Interviewer: What is the target, and where does the binder sit?

Designer: It is the protein component of ribonuclease P, the tRNA-processing enzyme, from Aquificota. The binder, a nanobody, is modelled on a lysine-rich surface of helices, strands and loops with some exposed hydrophobic residues. Every structure and effect on binding here is a computed, presumably sensible guess rather than a measurement.

Interviewer: The target sequence is: METLKGKEIKNILSQPLPKVKTKTFIAIFKGNNLGFPRFAFIVSKKLSKKAVERNRAKRLLKEAIRKEYQFFENLSFDIVFIGRKFILNSKLQDVLKDIETFLKTLREKDEKIFNKSD

The starting nanobody, also numbered sequentially, is: EVQLQASGGGLVQPGGSLRLSCAASGITFSIDEMSWYRQAPGKQREVVATIDSDGITFYQDSVEGRFTISRDMAKNTVYLQMNSLKPEDTAVYFCNADPGWGGDDDYWGQGTQVTVSS

Co-folded model of the target and the binder:
């Protein structure tokens, strides 16, 4: 799983890019022309002052992406995941449901992303 | 100064209903999201329901289908309609106003007690 670096993350966050809001995260995404995705996972101190809670939330996001990577692996997108309030008391299965919602929303907004005949 | 005043708590029997309200005053900035949290004795405060500026809502699994969050954008007021109340819903309920990702810290109201018992 390829990750975004700090400069690339700041560049994405500074732009008016499309967003998908779910119960446990916000996903911001941008085309990258690489033939594979790159990810960042952000859990801010605004969300929780406790490092153990922030680290757990990051692990949930990372593990959910690893489990569902087959649905991302051919997407040419840089994707920034930002943890939301509900993630702090969520389990992996909850985040996996939201990953599926994210993928469904992408298909509804941009058939080109998921059109295998092209 | 920003103030959040929650009201509408009380004692009800199982299966009963309550409607909480929380009025925000002194706000000179846009609010991205308003939420209800609850805290039972000896437990951590947890998010119960959220509503954003577009009217999109999310609920904790244990209350989905029973609770409805709504807001009056003109009055900066958030409501929580609680139906089919159970003893496990017993908690102090707090309202929360979130200026948004990258903004100031959240604002919190005083709690209102909800007790569900025979």
């Amino acid at each position: 799983m390829e990750t975004l670096k700090g400069k690339e993350i700041k560049n994405i966050l500074s732009q008016p890019l499309p967003k998908v809001k779910t119960k446990t995260f916000i996903a911001i995404f941008k085309g990258n022309n690489l033939g594979f995705p790159r990810f960042a996972f952000i859990v801010s101190k605004k969300l929780s002052k406790k490092a153990v809670e922030r680290n757990r939330a990051k692990r949930l996001l990372k593990e959910a992406i690893r489990k569902e990577y087959q649905f991302f692996e051919n997407l040419s997108f840089d994707i920034v995941f930002i943890g939301r309030k509900f993630i702090l008391n969520s389990k992996l299965q909850d985040v996996l449901k939201d990953i599926e919602t994210f993928l469904k929303t992408l298909r509804e907004k941009d058939e080109k992303i998921f059109n295998k005949s092209d | 100064e920003v103030q959040l005043q929650a009201s509408g708590g009380g004692l009800v029997q199982p299966g009963g209903s309550l409607r909480l309200s929380c009025a925000a005053s002194g706000i000179t900035f846009s609010i991205d999201e308003m939420s209800w949290y609850r805290q039972a004795p000896g437990k951590q405060r947890e998010v119960v329901a959220t509503i954003d500026s577009d009217g999109i809502t999310f609920y904790q699994d244990s209350v989905e289908g029973r609770f409805t969050i709504s807001r009056d954008m003109a009055k900066n007021t958030v409501y929580l309609q609680m139906n089919s109340l159970k003893p496990e819903d017993t908690a102090v309920y707090f309202c929360n106003a979130d200026p948004g990702w990258g903004g100031d810290d959240d604002y919190w109201g005083q709690g209102t007690q909800v007790t569900v018992s025979s």

What does Glu33Trp/Tyr59Asp/Gly103Gln do in the nanobody?

Designer: Glu33 in CDR1 forms salt bridges with target Arg84 and Lys85, Tyr59 in CDR2 makes a backbone hydrogen bond to target Lys23, and Gly103 in CDR3 grazes target Lys46. Predicted affinity falls sharply. No reliable pose emerges, perhaps partly because the acid serving two positive charges is gone.

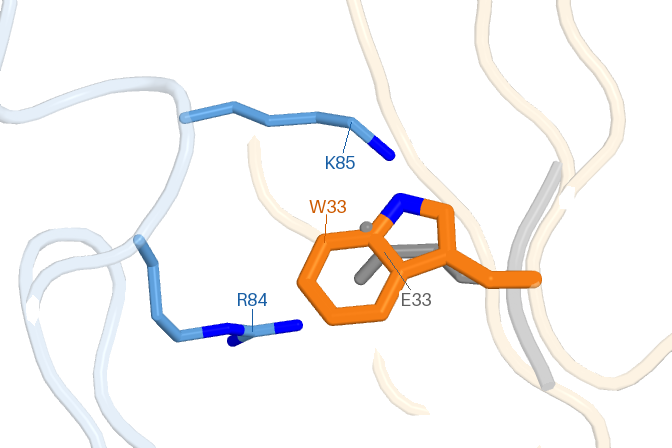
Glu33Trp beside target Arg84 and Lys85, with the old side chain gray, the new one orange and target residues blue. Throughout, dashed lines are the polar contacts of just the one model drawn; the text follows the consensus of the predictions, so the two can differ.

Interviewer: And Phe58Glu/Asp98Gln/Asp104Phe?

Designer: Phe58 in CDR2 rests against target Thr22, Lys23 and Phe86. In CDR3, Asp98 pairs with target Lys46 and Lys85, and Asp104 brushes Lys46. The variant is predicted to be very damaging. Its placement is uncertain, plausibly because aromatic packing and charge pairing are removed together.

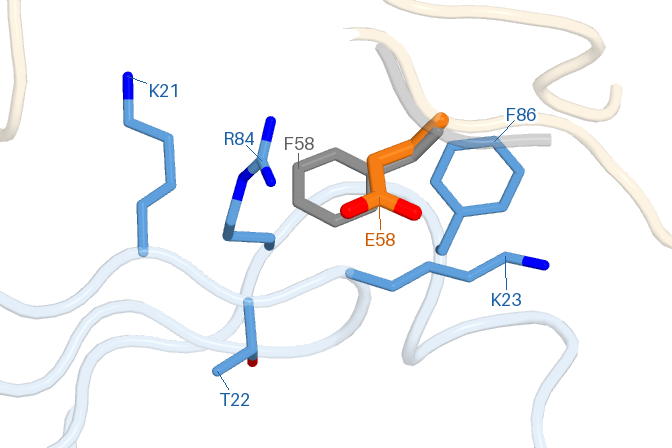
Phe58Glu among target Lys21, Thr22, Lys23, Arg84 and Phe86.

Interviewer: What about Asp104Gln/Asp105Ser/Asp106Gly?

Designer: Of these CDR3 acids, the first two skim target Lys46, while Asp106 bridges to Lys46 and Lys85. Predicted affinity drops steeply. Gly106 holds no stable contact, although binder Ser35 gains a hydrogen bond to Lys85 and binder Trp101 trades target Ile42 for Ile26. Emptying position 106 while shedding so much negative charge may be the cost.

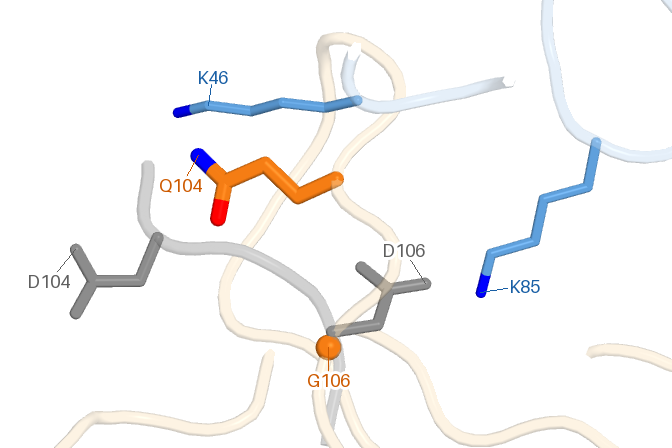
Asp106Gly and Asp104Gln with target Lys46 and Lys85.

Interviewer: How does Asp32Glu/Thr50Ser/Asp105Ser fare?

Designer: Asp32 in CDR1 just reaches target Lys21, Thr50 in CDR2 leans on target Phe86, and Asp105 skims target Lys46. This is predicted to impair binding severely. Glu32 gains salt bridges to target Lys19 and Lys21, but Ser50 only grazes target Arg84 and Phe86, and Ser105 has no lasting partner. These contacts don't readily explain so large a loss.

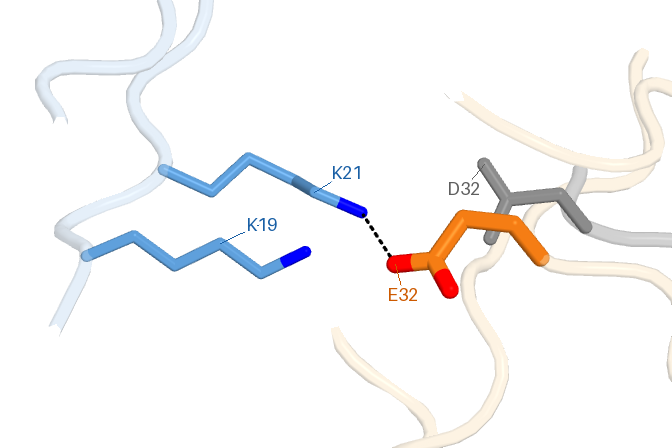
Asp32Glu with target Lys19 and Lys21.

Interviewer: And Asp32Tyr/Gly103Leu/Asp105Gly?

Designer: All three make only glancing contact, Asp32 with target Lys21 and the others with target Lys46. Predicted affinity falls a long way, and no dependable pose remains. Removing two acids may weaken attraction to this basic surface, and moving a glycine may reshape CDR3.

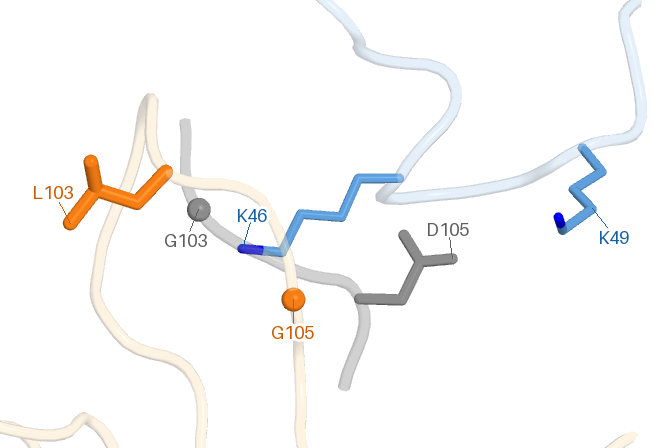
Gly103Leu and Asp105Gly near target Lys46 and Lys49.

Interviewer: What happens with Tyr59Gln/Gly100Leu/Asp104Thr?

Designer: Tyr59 has its backbone bond to target Lys23, while Gly100 and Asp104 in CDR3 brush target Lys46. The set is predicted to be highly damaging. The backbone bond survives, but Leu100 finds no stable partner and binder Trp101 loses its hold on target Leu13, Ile42 and Ile82. That suggests the loop shifts off its hydrophobic patch.

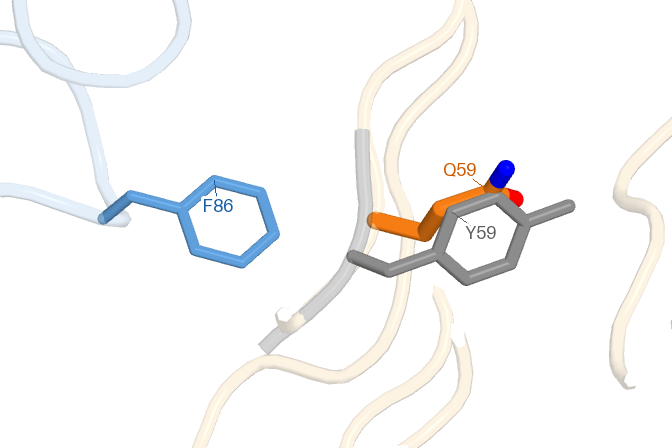
Tyr59Gln with target Phe86.

Interviewer: And Asp32Ser/Asn96Thr/Trp101Phe?

Designer: Asp32 grazes target Lys21, Asn96 in CDR3 grazes target Lys85, and Trp101 covers that patch. Predicted affinity falls heavily. None of the new residues keeps a steady contact, and binder Asp106 loses target Lys46, though binder Asp54 picks up Lys21. The smaller phenylalanine ring may not reach the patch.

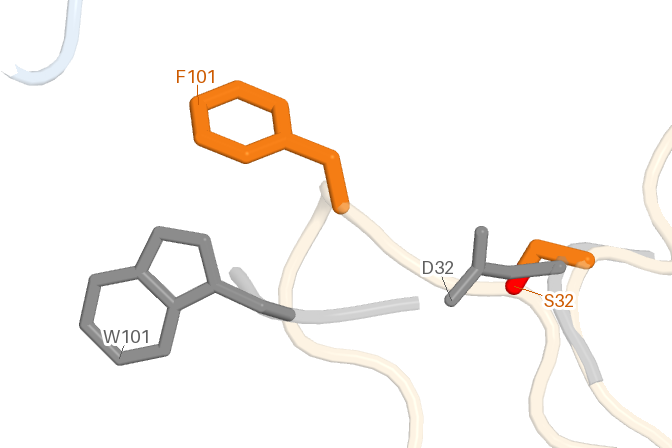
Trp101Phe and Asp32Ser, with the earlier binder overlaid on the variant's pose.

Interviewer: What about Phe58Trp/Gly100Tyr/Asp105Trp?

Designer: Phe58 lies against target Thr22, Lys23 and Phe86, and the other two skim target Lys46. Predicted affinity rises, so this variant replaces the starting design as the incumbent. Trp58 spans target Lys21, Lys23, Arg84 and Phe86, Tyr100 makes a backbone hydrogen bond to Lys46, and Trp105 stays marginal. Binder Glu33 adds a bridge to Lys21, Trp101 exchanges target Ile42 for Ile26 and Ile28, and Asp106 loses its salt bridges. A broad indole suits both aromatic neighbours and long basic side chains, which may help, but no substitution can be credited alone.

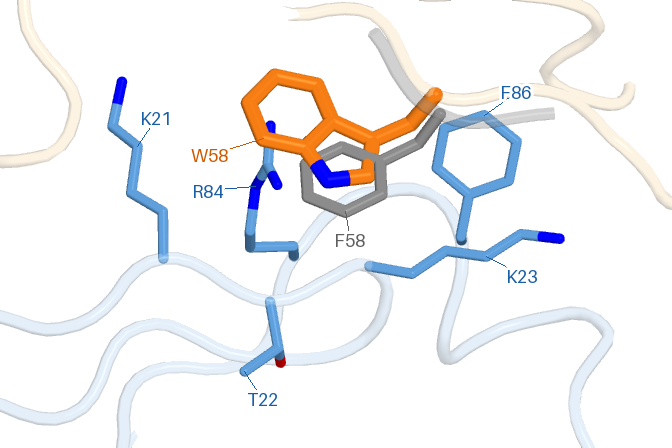
Phe58Trp among target Lys21, Thr22, Lys23, Arg84 and Phe86.

Interviewer: On that incumbent, what does Asp32Glu/Trp58Asn/Trp101Pro do?

Designer: Asp32 now pairs with target Lys21, Trp58 has the contacts just described, and Trp101 covers target Leu13, Ile26, Ile28 and Ile82. The variant is predicted to impair binding. Glu32 keeps its bridge, but Asn58 retains only target Lys23 and Phe86, and Pro101 only Ile26. New backbone bonds from CDR3 to target Ser44 and Lys46 apparently cannot repay the lost packing.

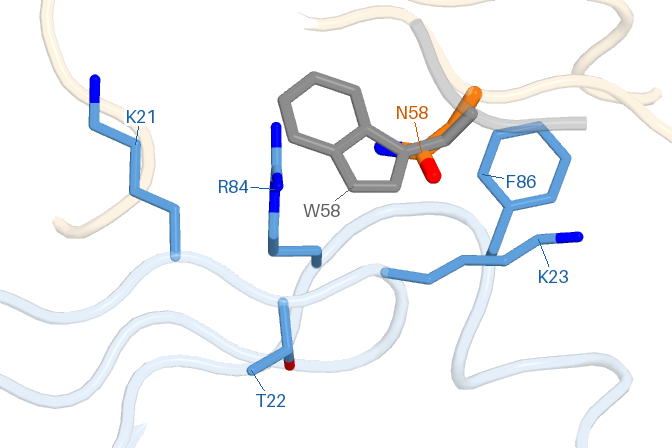
Trp58Asn among target Lys21, Thr22, Lys23, Arg84 and Phe86.

Interviewer: And Tyr59Asn/Asp98Glu/Gly103Tyr?

Designer: Tyr59 and Gly103 make backbone bonds to target Lys23 and Lys46 respectively, and Asp98 bridges target Lys46 and Lys85. Predicted affinity plunges, leaving no trustworthy pose. Charge is preserved, so glutamate's extra length or tyrosine's bulk may fit poorly here.

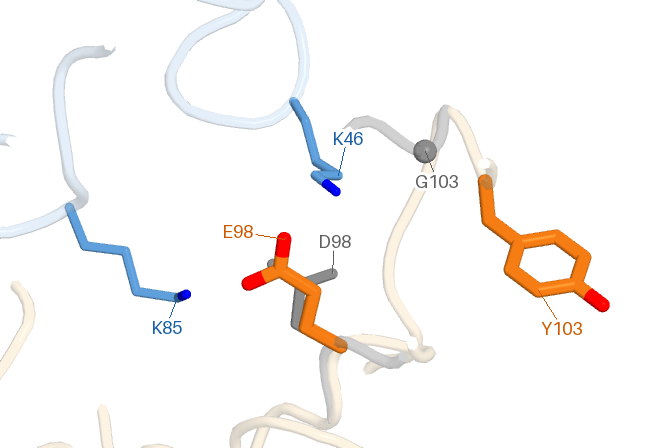
Asp98Glu and Gly103Tyr with target Lys46 and Lys85.

Interviewer: How about Glu33Gln/Ser35Asp/Trp101Leu?

Designer: Glu33 pairs with target Lys21, Arg84 and Lys85, Ser35 in CDR1 sits against Lys85, and Trp101 fills the hydrophobic patch. The combination is predicted to impair binding greatly. The pose is unresolved, but an acid at 35 seemingly cannot make up for neutralizing 33 and shrinking 101.

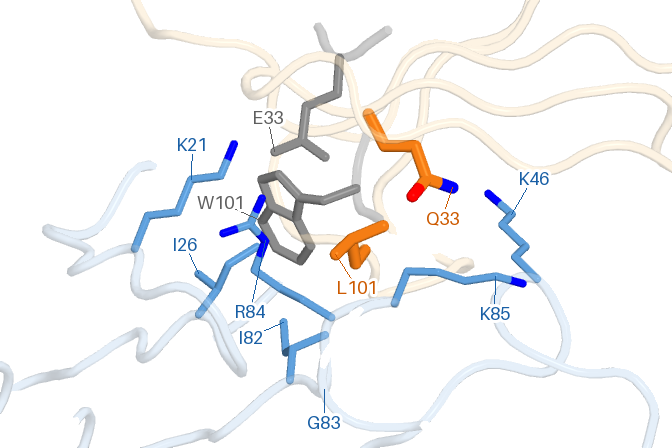
Trp101Leu and Glu33Gln with target residues including Lys21, Ile26, Ile82, Arg84 and Lys85.

Interviewer: And Gly103Ser/Asp104Asn/Asp106Trp?

Designer: All three face target Lys46: Gly103 bonds through its backbone, Asp104 brushes it, and Asp106 rests against it. This is predicted to be advantageous, and it becomes the incumbent. Ser103 keeps the backbone bond and adds a side-chain hydrogen bond to Lys46, Asn104 stays peripheral, and Trp106 lies across target Lys46, Leu47 and Lys85. With Asp106's salt bridges already gone, trading charge for packing and a hydrogen bond probably costs little, though the individual contributions are unknown.

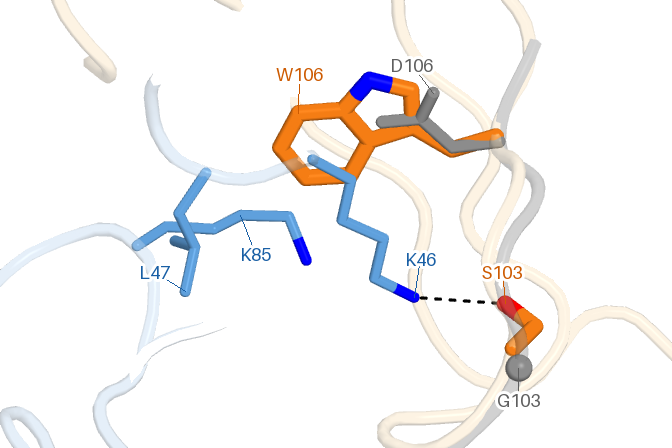
Asp106Trp and Gly103Ser with target Lys46, Leu47 and Lys85.

Interviewer: From there, what does Thr50Ser/Trp58Gln/Asn96Tyr do?

Designer: Thr50 lightly touches target Arg84, Lys85 and Phe86, Trp58 spans target Lys21, Lys23, Arg84 and Phe86, and Asn96 grazes Lys85. Predicted affinity falls drastically, with no reliable placement. Losing the indole is a plausible cause, and Tyr96 might add crowding.

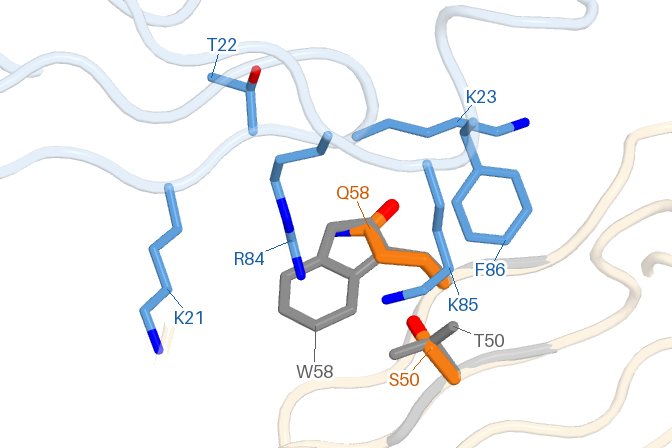
Trp58Gln and Thr50Ser with target Lys21, Thr22, Lys23, Arg84, Lys85 and Phe86.

Interviewer: What about Glu33Ser/Ser35Thr/Asp52Asn?

Designer: Glu33 bridges target Lys21, Arg84 and Lys85, Ser35 adjoins Lys85, and Asp52 in CDR2 pairs with Lys21. The variant is predicted to be severely damaging. It finds no convincing pose, probably because that basic cluster loses two acidic partners.

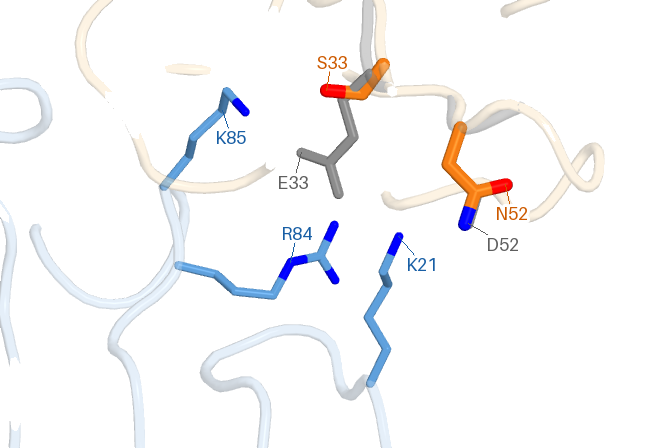
Glu33Ser and Asp52Asn with target Lys21, Arg84 and Lys85.

Interviewer: And Asp32Tyr/Ser35Gly/Asp98Val?

Designer: Asp32 pairs with target Lys21, Ser35 meets target Lys85, and Asp98 bridges target Lys46 and Lys85. A large fall in predicted affinity follows. The pose is uncertain, but neither tyrosine nor valine can form a salt bridge, which may account for it.

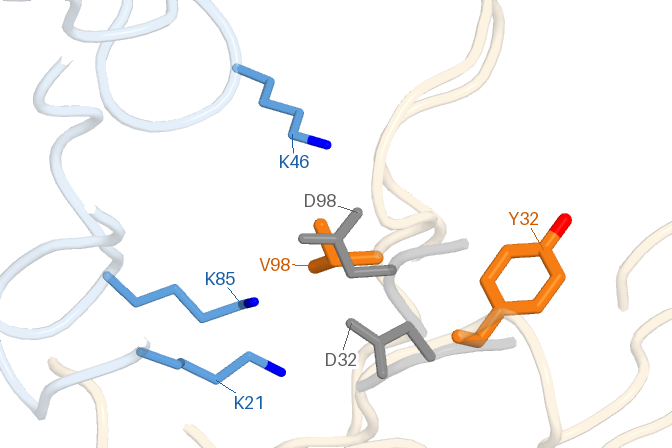
Asp98Val and Asp32Tyr with target Lys21, Lys46 and Lys85.

Interviewer: How does Ser35Asn/Tyr59Phe/Tyr100Thr fare?

Designer: Ser35 rests on target Lys85, while Tyr59 and Tyr100 make backbone bonds to target Lys23 and Lys46 respectively. This is predicted to impair binding badly. Both bonds persist, and Asn35 adds a hydrogen bond to Lys85, so the local contacts don't explain it. The cause may be indirect, since target Lys21 loses binder Asp32 and Glu33 while gaining Asp54 and Trp101.

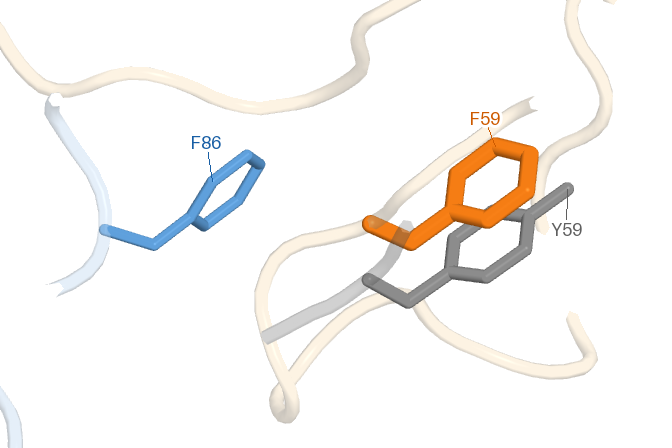
Tyr59Phe with target Phe86.

Interviewer: And Trp58Phe/Asp98Ser/Asn104Phe?

Designer: Trp58 covers target Phe86 and its basic neighbours, Asp98 holds target Lys46 and Lys85, and Asn104 skims Lys46. Predicted affinity falls sharply, and the pose is unsettled. Phe58 supports a pose in the starting design, so the lost acid or the new ring at 104 seems more suspect.

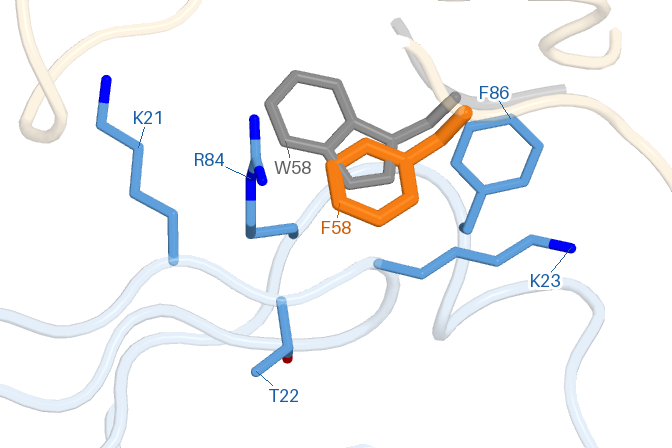
Trp58Phe among target Lys21, Thr22, Lys23, Arg84 and Phe86.

Interviewer: Which design comes out best?

Designer: The incumbent carrying Phe58Trp/Gly100Tyr/Asp105Trp and Gly103Ser/Asp104Asn/Asp106Trp, whose predicted affinity exceeds that of the start and whose interface is modelled with confidence. Its sequence is: EVQLQASGGGLVQPGGSLRLSCAASGITFSIDEMSWYRQAPGKQREVVATIDSDGITWYQDSVEGRFTISRDMAKNTVYLQMNSLKPEDTAVYFCNADPYWGSNWWYWGQGTQVTVSS

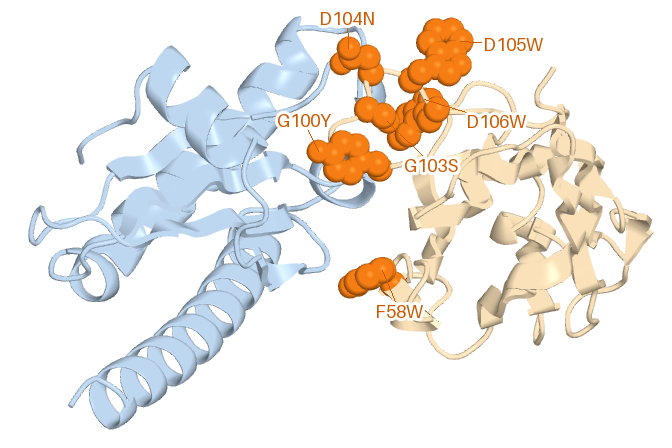
The final complex, with the target pale blue, the binder pale orange and side chains that differ from the start as orange spheres.

Interviewer: So what does this target want from a binder?

Designer: The predictions favor acids facing its basic clusters, flanked by large aromatic rings, though the grouped substitutions make each position's role an inference. Binder Asp32, Glu33 and Asp52 serve target Lys21, with Glu33 also reaching Arg84 and Lys85, and binder Asp98 joins target Lys46 and Lys85. Tryptophan is favored at 58 over target Phe86, at 101 on the leucine and isoleucine patch, and at 106 beside target Leu47. A small serine at 103 suits hydrogen bonding to Lys46.

The predictions argue against neutralizing 33 or 98, shrinking 58 or 101, and putting bulk at 103. They also show that an added salt bridge or hydrogen bond is no guarantee of improvement, so the favored course is to keep the central acids paired and extend the packing around them.